The target is an anti-sigma factor antagonist from Solirubrobacterales.

Target sequence: MSLPPHEPPPFSLEQRRAQDGSRVVTVRGEIDLATAPEVQQALGARQDGETALVLDLLGTSFLDSSGIRVLVEAHRHGAAQGVPFRVAGSRPVRELLETTGVAAHLELVDAPPA

Starting nanobody, numbered sequentially along its chain: QVQLVETGGGLVQAGGSLRLSCVASGGSFGIFFMGWFRQAPGKERDFVAGIFIAVDFIYYQDSVKGRFTISRDNAKNTVYLQMNSLKPEDTAVYYCKAVPHDERPNRDLDEVWGRGTLVTVSS

In silico complex, binder last:
Amino acid sequence: MSLPPHEPPPFSLEQRRAQDGSRVVTVRGEIDLATAPEVQQALGARQDGETALVLDLLGTSFLDSSGIRVLVEAHRHGAAQGVPFRVAGSRPVRELLETTGVAAHLELVDAPPA
Amino acid sequence: QVQLVETGGGLVQAGGSLRLSCVASGGSFGIFFMGWFRQAPGKERDFVAGIFIAVDFIYYQDSVKGRFTISRDNAKNTVYLQMNSLKPEDTAVYYCKAVPHDERPNRDLDEVWGRGTLVTVSS
Repeated sequence: MSLPPHEPPPFSLEQRRAQDGSRVVTVRGEIDLATAPEVQQALGARQDGETALVLDLLGTSFLDSSGIRVLVEAHRHGAAQGVPFRVAGSRPVRELLETTGVAAHLELVDAPPA
Repeated sequence: QVQLVETGGGLVQAGGSLRLSCVASGGSFGIFFMGWFRQAPGKERDFVAGIFIAVDFIYYQDSVKGRFTISRDNAKNTVYLQMNSLKPEDTAVYYCKAVPHDERPNRDLDEVWGRGTLVTVSS
């Protein structure tokens, strides 16, 4: 039941509908080659009536090239569908997005909606 | 420790083409990202094109999509920017950037810039 001390948090992904109608996908742990497909699938699974899609990465400390692809493709998909895509990024994630030029094309927010 | 050298800039007429090269040397570590940024006089340095090396994922600024192509040499840490259908608004100093692979958080010291190469597009 209890996790051993000193191990990193495992990858997890949860979804919820916020009160404003947004679909919020929350990721903890790391996004890499092993986990990126699950994130991509969750972001692509459109729900009726959602007003926006928010990816919550506040609990994500690492994002590799696979994760970058997921973000860019989710942005493009949202633009094509007319559904806003927003990202709540931890400080390391925001820095990576800035240094690689991706942040200029994303809507970054401080926190997901309640 | 990693050093970047850009070449290939110059003066070209509108509608013309140039090919820029960026060679990374001096490091023994892998590279996560290589890309091109540009700075027009009086403007901030803006992203142009990038490649995420491990997954060969390529990303372009919308204004250059379809006109510019980034590619790399599989045998070297070298990237190219083929610039076609050049416009006067493409006039800028073009800089290469590299972000070495680092699986640990050491963000402040990771990125490397080249010296820049001037591209001038006359009408």

All structures and outcomes here come from computed predictions of the interface, and no affinity was measured.

Trial 1 applied Phe32Tyr+Tyr59Arg+Asp108Ser to the starting nanobody, the initial reference, and predicted affinity was much lower. Phe32 in CDR1 had rested against the target's Asp64, Ser65 and Leu96, and Tyr59 in CDR2 against its Val102 and His105. Adding a hydroxyl to one and a charge to the other may have disturbed these partly nonpolar contacts, outweighing any relief from moving Asp108's negative charge away from target Glu95. The variant could not be placed reliably, leaving the cause uncertain.

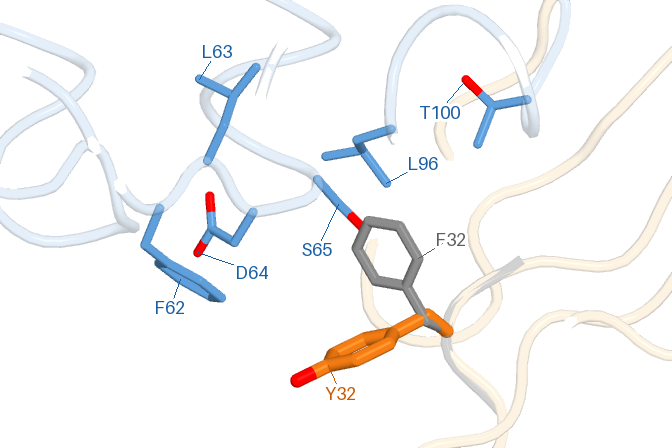
Phe32Tyr overlaid on the reference pose near target Asp64, Ser65 and Leu96, with the old side chain gray, the new one orange and target residues blue. These views use one predicted model apiece and draw its polar contacts as dashes; the discussion ignores those that don't recur across predictions.

In trial 2, Phe52Asp was computed to be strongly unfavorable. This CDR2 ring had lain against Ser65, Ile68, Thr100 and Val102 of the target. No dependable pose emerged, but a short, charged aspartate would be expected to cover this largely hydrophobic patch poorly and to be costly to bury.

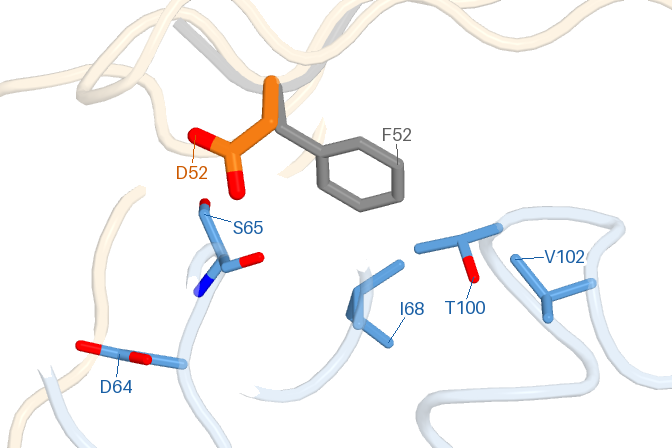
Phe52Asp overlaid on the reference pose, with target Ser65, Ile68, Thr100 and Val102.

Trial 3 combined Phe57Ser+Tyr59Phe+Arg107Leu, giving a far poorer predicted binder. Phe57 in CDR2 had covered Arg69 and Val72 on a target helix, which serine is probably too small to do. Tyr59 also lost its hydroxyl, while Arg107 in CDR3 had only grazed target Glu95. With the new pose unresolved, the loss could not be assigned to any one mutation.

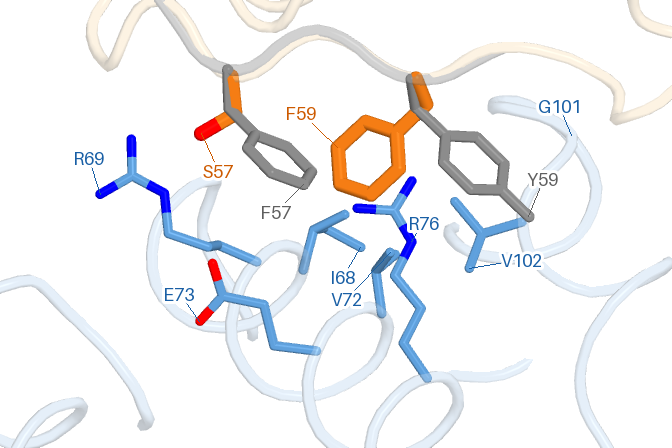
Tyr59Phe and Phe57Ser overlaid on the reference pose, near target Arg69, Val72 and Val102.

With Tyr59Val alone in trial 4, predicted affinity was lower. Valine is hydrophobic but has much less reach than tyrosine, so it may have failed to span the target's Val102 and His105. The variant's position on the target was too uncertain to confirm this.

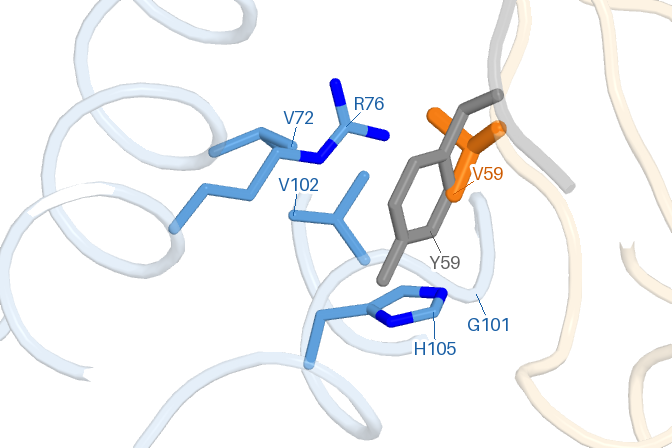
Tyr59Val beside target Gly101, Val102 and His105.

Trial 5 tested Phe52His, and the modelled interface deteriorated sharply, leaving no trustworthy pose. Histidine kept a flat ring at this position, but a smaller and more polar one. Together with the aspartate result, this suggested that the target's Ile68 and Val102 favor a nonpolar partner.

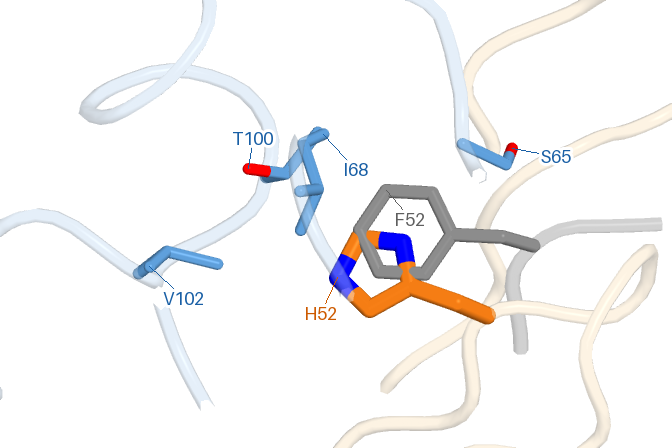
Phe52His among target Ser65, Ile68, Thr100 and Val102.

Val55Asp+Tyr59Val+Lys97Tyr, in trial 6, left predicted affinity about the same. In CDR2, Val55 had touched target Ser65 and hydrogen-bonded through its backbone to Arg69; Asp55 instead formed a hydrogen bond with Ser65 and a salt bridge with Arg69. Val59 still reached target Val102 but not His105. In CDR3, Tyr97 kept the lysine's bond to the backbone of target Thr99 and exchanged the other for packing.

Elsewhere, the binder's Tyr60 gained a backbone hydrogen bond to target His105, and its Glu111 lost a bond to Thr99. Since Tyr59Val alone had been unfavorable, the accompanying mutations apparently compensated for it. The reference stayed unchanged.

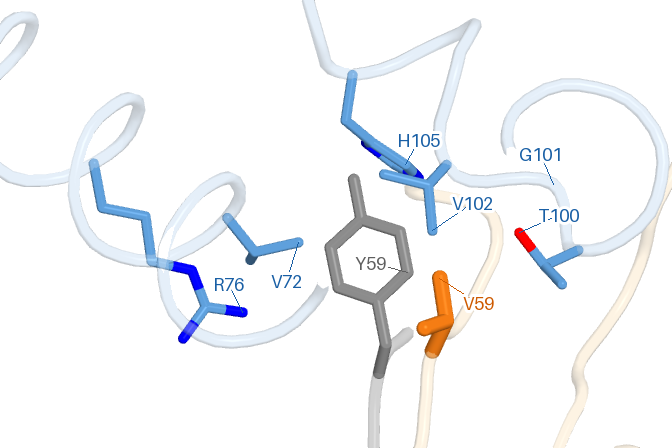
Tyr59Val with target Thr100, Gly101, Val102 and His105.

In trial 7, Val55Ala was computed to be roughly neutral and was not kept. Alanine preserved both the contact with target Ser65 and the hydrogen bond to Arg69. That bond came from the binder's main chain, which probably explains why trimming the side chain mattered so little.

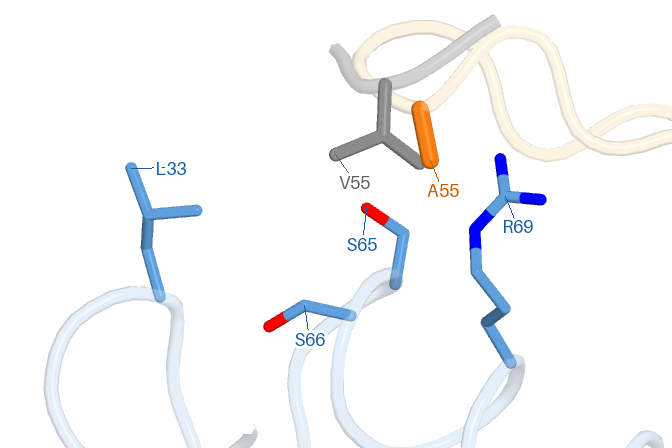
Val55Ala next to target Ser65, Ser66 and Arg69.

Trial 8 introduced Phe57Trp+Asp108Glu+Leu109Tyr, and predicted affinity was much higher. The nanobody shifted on the target. Where Phe57 had met Arg69 and Val72, the larger Trp57 settled against Ile68, Leu71, Val72, Val102 and Leu106, a hydrophobic surface well suited to an indole ring. In CDR3, Leu109 had made no lasting contact, whereas Tyr109 lay against target Phe62 and Leu96 and hydrogen-bonded to the backbone of Leu63. Glu108 had no persistent partner, so the likely repulsion between Asp108 and target Glu95 was gone.

In the new pose, the binder's Phe32 also reached Ile68, and its Tyr59 touched Gly101 and bonded to the backbone of Thr100, while its Val55 left Ser65. The individual contributions could not be separated here. All three mutations were carried forward in the new reference.

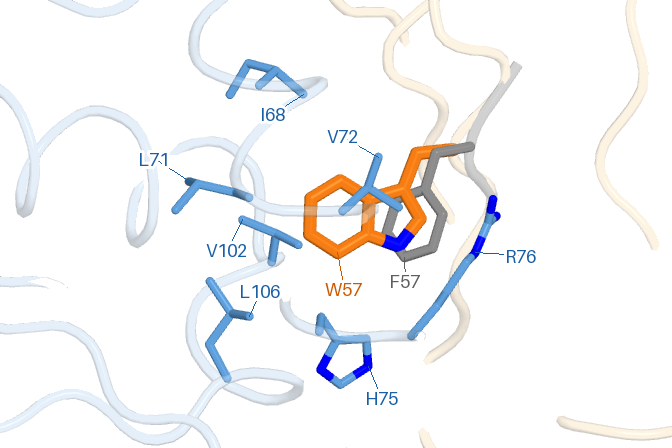
Phe57Trp, with the old binder overlaid on the new pose, near target Ile68, Leu71, Val72, Val102 and Leu106.

Trp57Leu, in trial 9, produced a much poorer predicted binder. Leucine touched only the target's Ile68 and Arg69, giving up Leu71, Val72, Val102 and Leu106. The binder's Val55 regained its earlier contacts, but Phe32 lost target Ile68, Phe47 lost Thr100, and Tyr60 lost its bond to His105. This single mutation indicated that hydrophobicity was not enough at position 57, and that the breadth of tryptophan probably mattered.

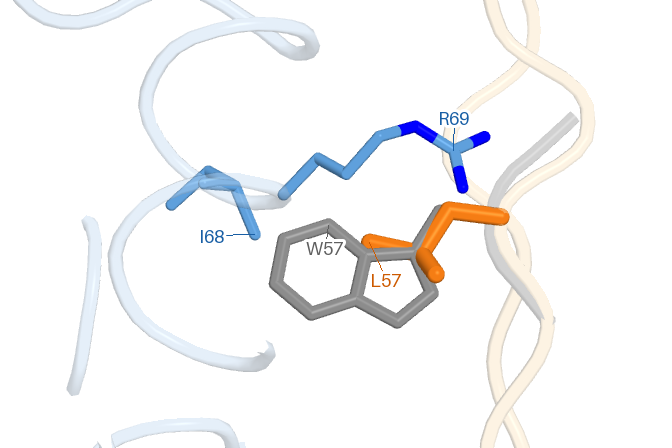
Trp57Leu, with the old binder overlaid on the new pose, beside target Ile68 and Arg69.

Trial 10 made the single mutation Phe32Leu, and the modelled interface improved. Phenylalanine had contacted the target's Asp64, Ser65, Ile68 and Leu96, while leucine retained only Ser65 and Leu96. Hydrogen bonds from the binder's Lys97 and Glu111 to target Thr99 also disappeared. These losses did not explain the gain, although a smaller nonpolar side chain may have fitted more comfortably. Leu32 became part of the reference.

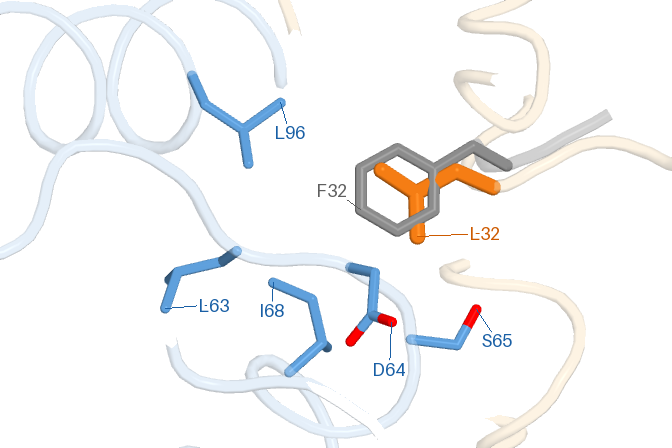
Phe32Leu near target Asp64, Ser65, Ile68 and Leu96.

In trial 11, Phe52Ile+His101Arg+Glu103Pro was computed to be unfavorable. Ile52 met the same target residues as the ring had: Ile68, Thr100 and Val102. In CDR3, Arg101 only brushed Ser65, like the histidine before it, and Pro103 reached target Phe62 where glutamate had lacked a steady partner.

Around them, the binder's Trp57 left Ile68 and picked up Arg76 and His105, Leu32 lost Leu96, and Phe47 lost Thr100, although Lys97 recovered a bond to Thr99. Disturbed hydrophobic packing was a plausible cause of the decline.

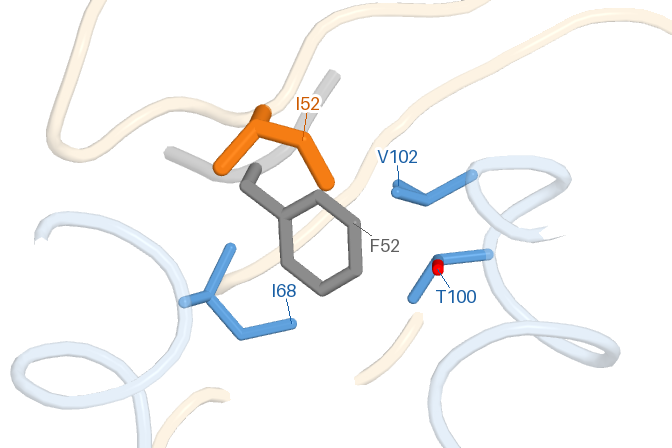
Phe52Ile against target Ile68, Thr100 and Val102.

Predicted affinity was far lower with Leu32Phe+Arg107Thr+Tyr109Met in trial 12, and no reliable pose was found. In the reference, Arg107 formed a salt bridge with target Glu30 and leaned on Phe62, while Tyr109 contacted Phe62, Pro92 and Leu96 and bonded to the Leu63 backbone. Threonine lacks arginine's charge and length, and methionine lacks tyrosine's ring and hydroxyl. Those losses probably added to the cost of undoing Phe32Leu.

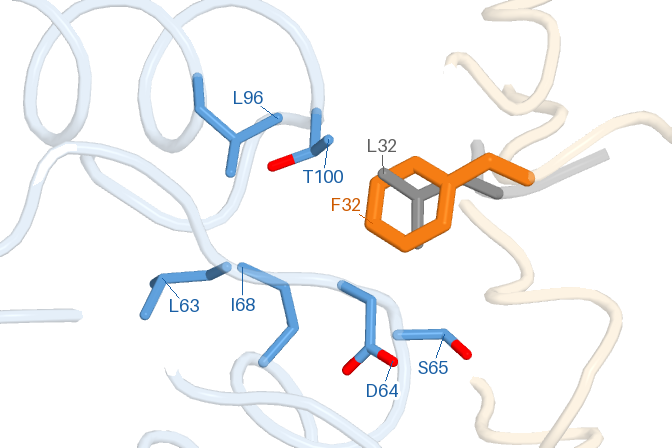
Leu32Phe with target Asp64, Ser65, Ile68 and Leu96.

Trial 13 tested Pro105His in CDR3, and the modelled interface was essentially unchanged. Neither proline nor histidine made sustained contact with the target, consistent with a position outside the binding surface. The reference kept its proline.

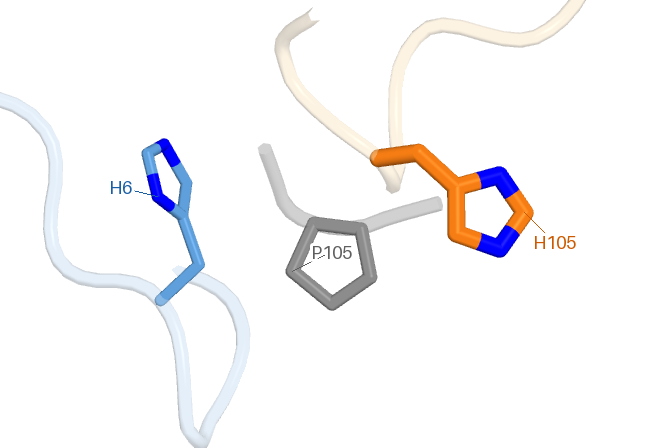
Pro105His in the binder, shown with target His6.

Phe52Ile on its own, in trial 14, was computed to be strongly unfavorable. Isoleucine kept the target's Ile68 and Val102 but lost Thr100. The binder's Trp57 also came away from Ile68 and Leu71, and its Leu32 from Leu96, and restored hydrogen bonds from Lys97 and Glu111 to target Thr99 did not compensate. As in trial 11, neighboring contacts suffered, suggesting that the flat phenyl ring supported the surrounding packing in a way a branched side chain could not.

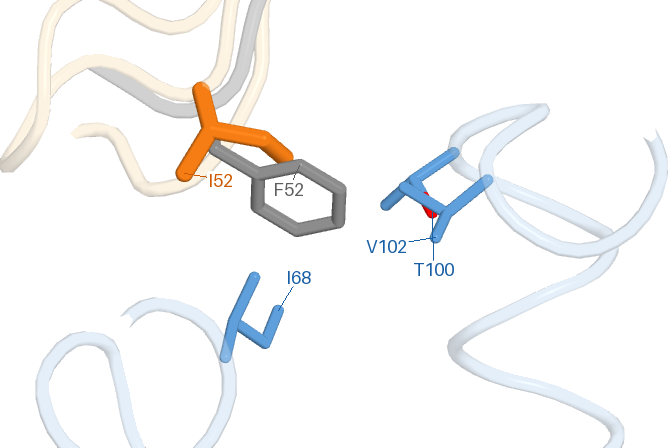
Phe52Ile with target Ile68, Thr100 and Val102.

Trial 15 brought together Trp57Leu+Asp102Ser+Pro105His, and the modelled interface deteriorated greatly. The pose moved, and Leu57 retained only target Val72 from the patch tryptophan had covered. In CDR3, Ser102 skimmed target Phe62 as aspartate had, and the new histidine only grazed target His6. The binder's Leu32 lost Leu96, while Val55 regained Ser65 and the bonds to Thr99 returned. Given the separate trials of Trp57Leu and Pro105His, removing tryptophan was the likeliest cause.

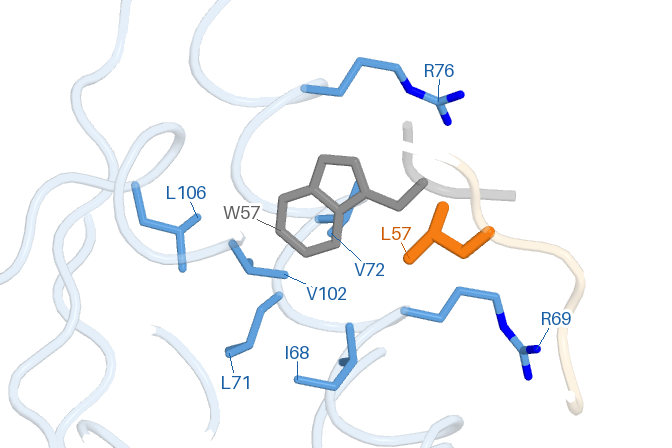
Trp57Leu near target Ile68, Leu71, Val72, Val102 and Leu106.

In trial 16, Phe33Ile+Asp102Glu+Tyr109Phe yielded a far poorer predicted binder whose pose could not be established. Phe33 in CDR1 had rested on target Thr100, and Asp102 had been marginal to the interface. Phenylalanine at 109 kept the ring but removed the hydroxyl that presumably bonded to the backbone of target Leu63. Losing either that bond or the ring at 33 could have been responsible.

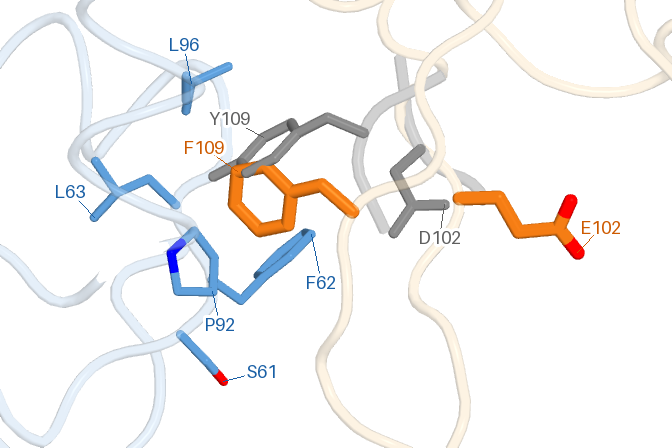
Tyr109Phe and Asp102Glu near target Phe62, Leu63, Pro92 and Leu96.

With Phe33Met+Ala54Gly+Trp57Leu in trial 17, predicted affinity was much lower. Met33 preserved the contact with target Thr100, but Gly54 in CDR2 lost the backbone hydrogen bond that alanine had made to Arg69, perhaps through added flexibility. In a shifted pose, Leu57 met the target's Ile68, Arg69 and Val72 but missed Leu71, Val102 and Leu106. The binder's Val55 regained Ser65 and its Lys97 a bond to Thr99, yet the outcome matched that of every other variant carrying Leu57.

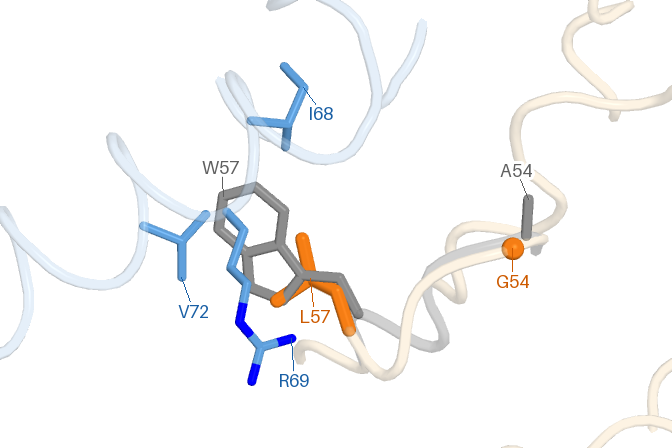
Trp57Leu and Ala54Gly, with the old binder overlaid on the new pose, near target Ile68, Arg69 and Val72.

The best design overall was the reference from trial 10, carrying Phe32Leu+Phe57Trp+Asp108Glu+Leu109Tyr. It was a far better predicted binder than the starting nanobody, and its interface was modelled with confidence.

Final sequence: QVQLVETGGGLVQAGGSLRLSCVASGGSFGILFMGWFRQAPGKERDFVAGIFIAVDWIYYQDSVKGRFTISRDNAKNTVYLQMNSLKPEDTAVYYCKAVPHDERPNREYDEVWGRGTLVTVSS

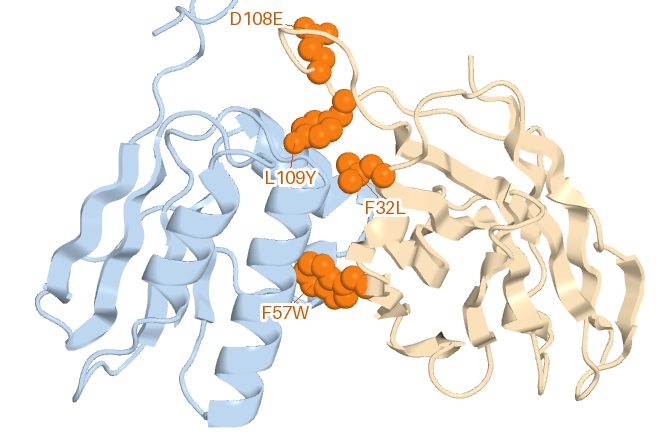
The final complex, with the target pale blue, the binder pale orange and side chains that differ from the start as orange spheres.

For this target, the predictions favored broad aromatic coverage by CDR2. Tryptophan at binder position 57 suited the hydrophobic surface of target Ile68, Leu71, Val72, Val102 and Leu106, with phenylalanine at 52 beside it on Ile68, Thr100 and Val102. Tyrosine at 59 spanned the target from Thr100 to His105, supported by Phe33 and framework Phe47 around Thr100. At binder position 32, leucine was preferred to phenylalanine against target Ser65 and Leu96.

In CDR3, the favored design paired Tyr109 with the target's Phe62, Pro92, Leu96 and Leu63 backbone, and Arg107 with its Glu30, while Glu108 stayed clear of Glu95. These positions were only varied alongside others, so their separate value was less certain. Alanine at binder position 55 and histidine at 105 were tolerated without benefit.

The predictions argued against charged, polar or branched replacements for Phe52, against leucine in place of Trp57, and against shortening Tyr59 to valine without compensation. Extra hydrogen bonds to target Thr99 did not rescue variants that had lost hydrophobic packing.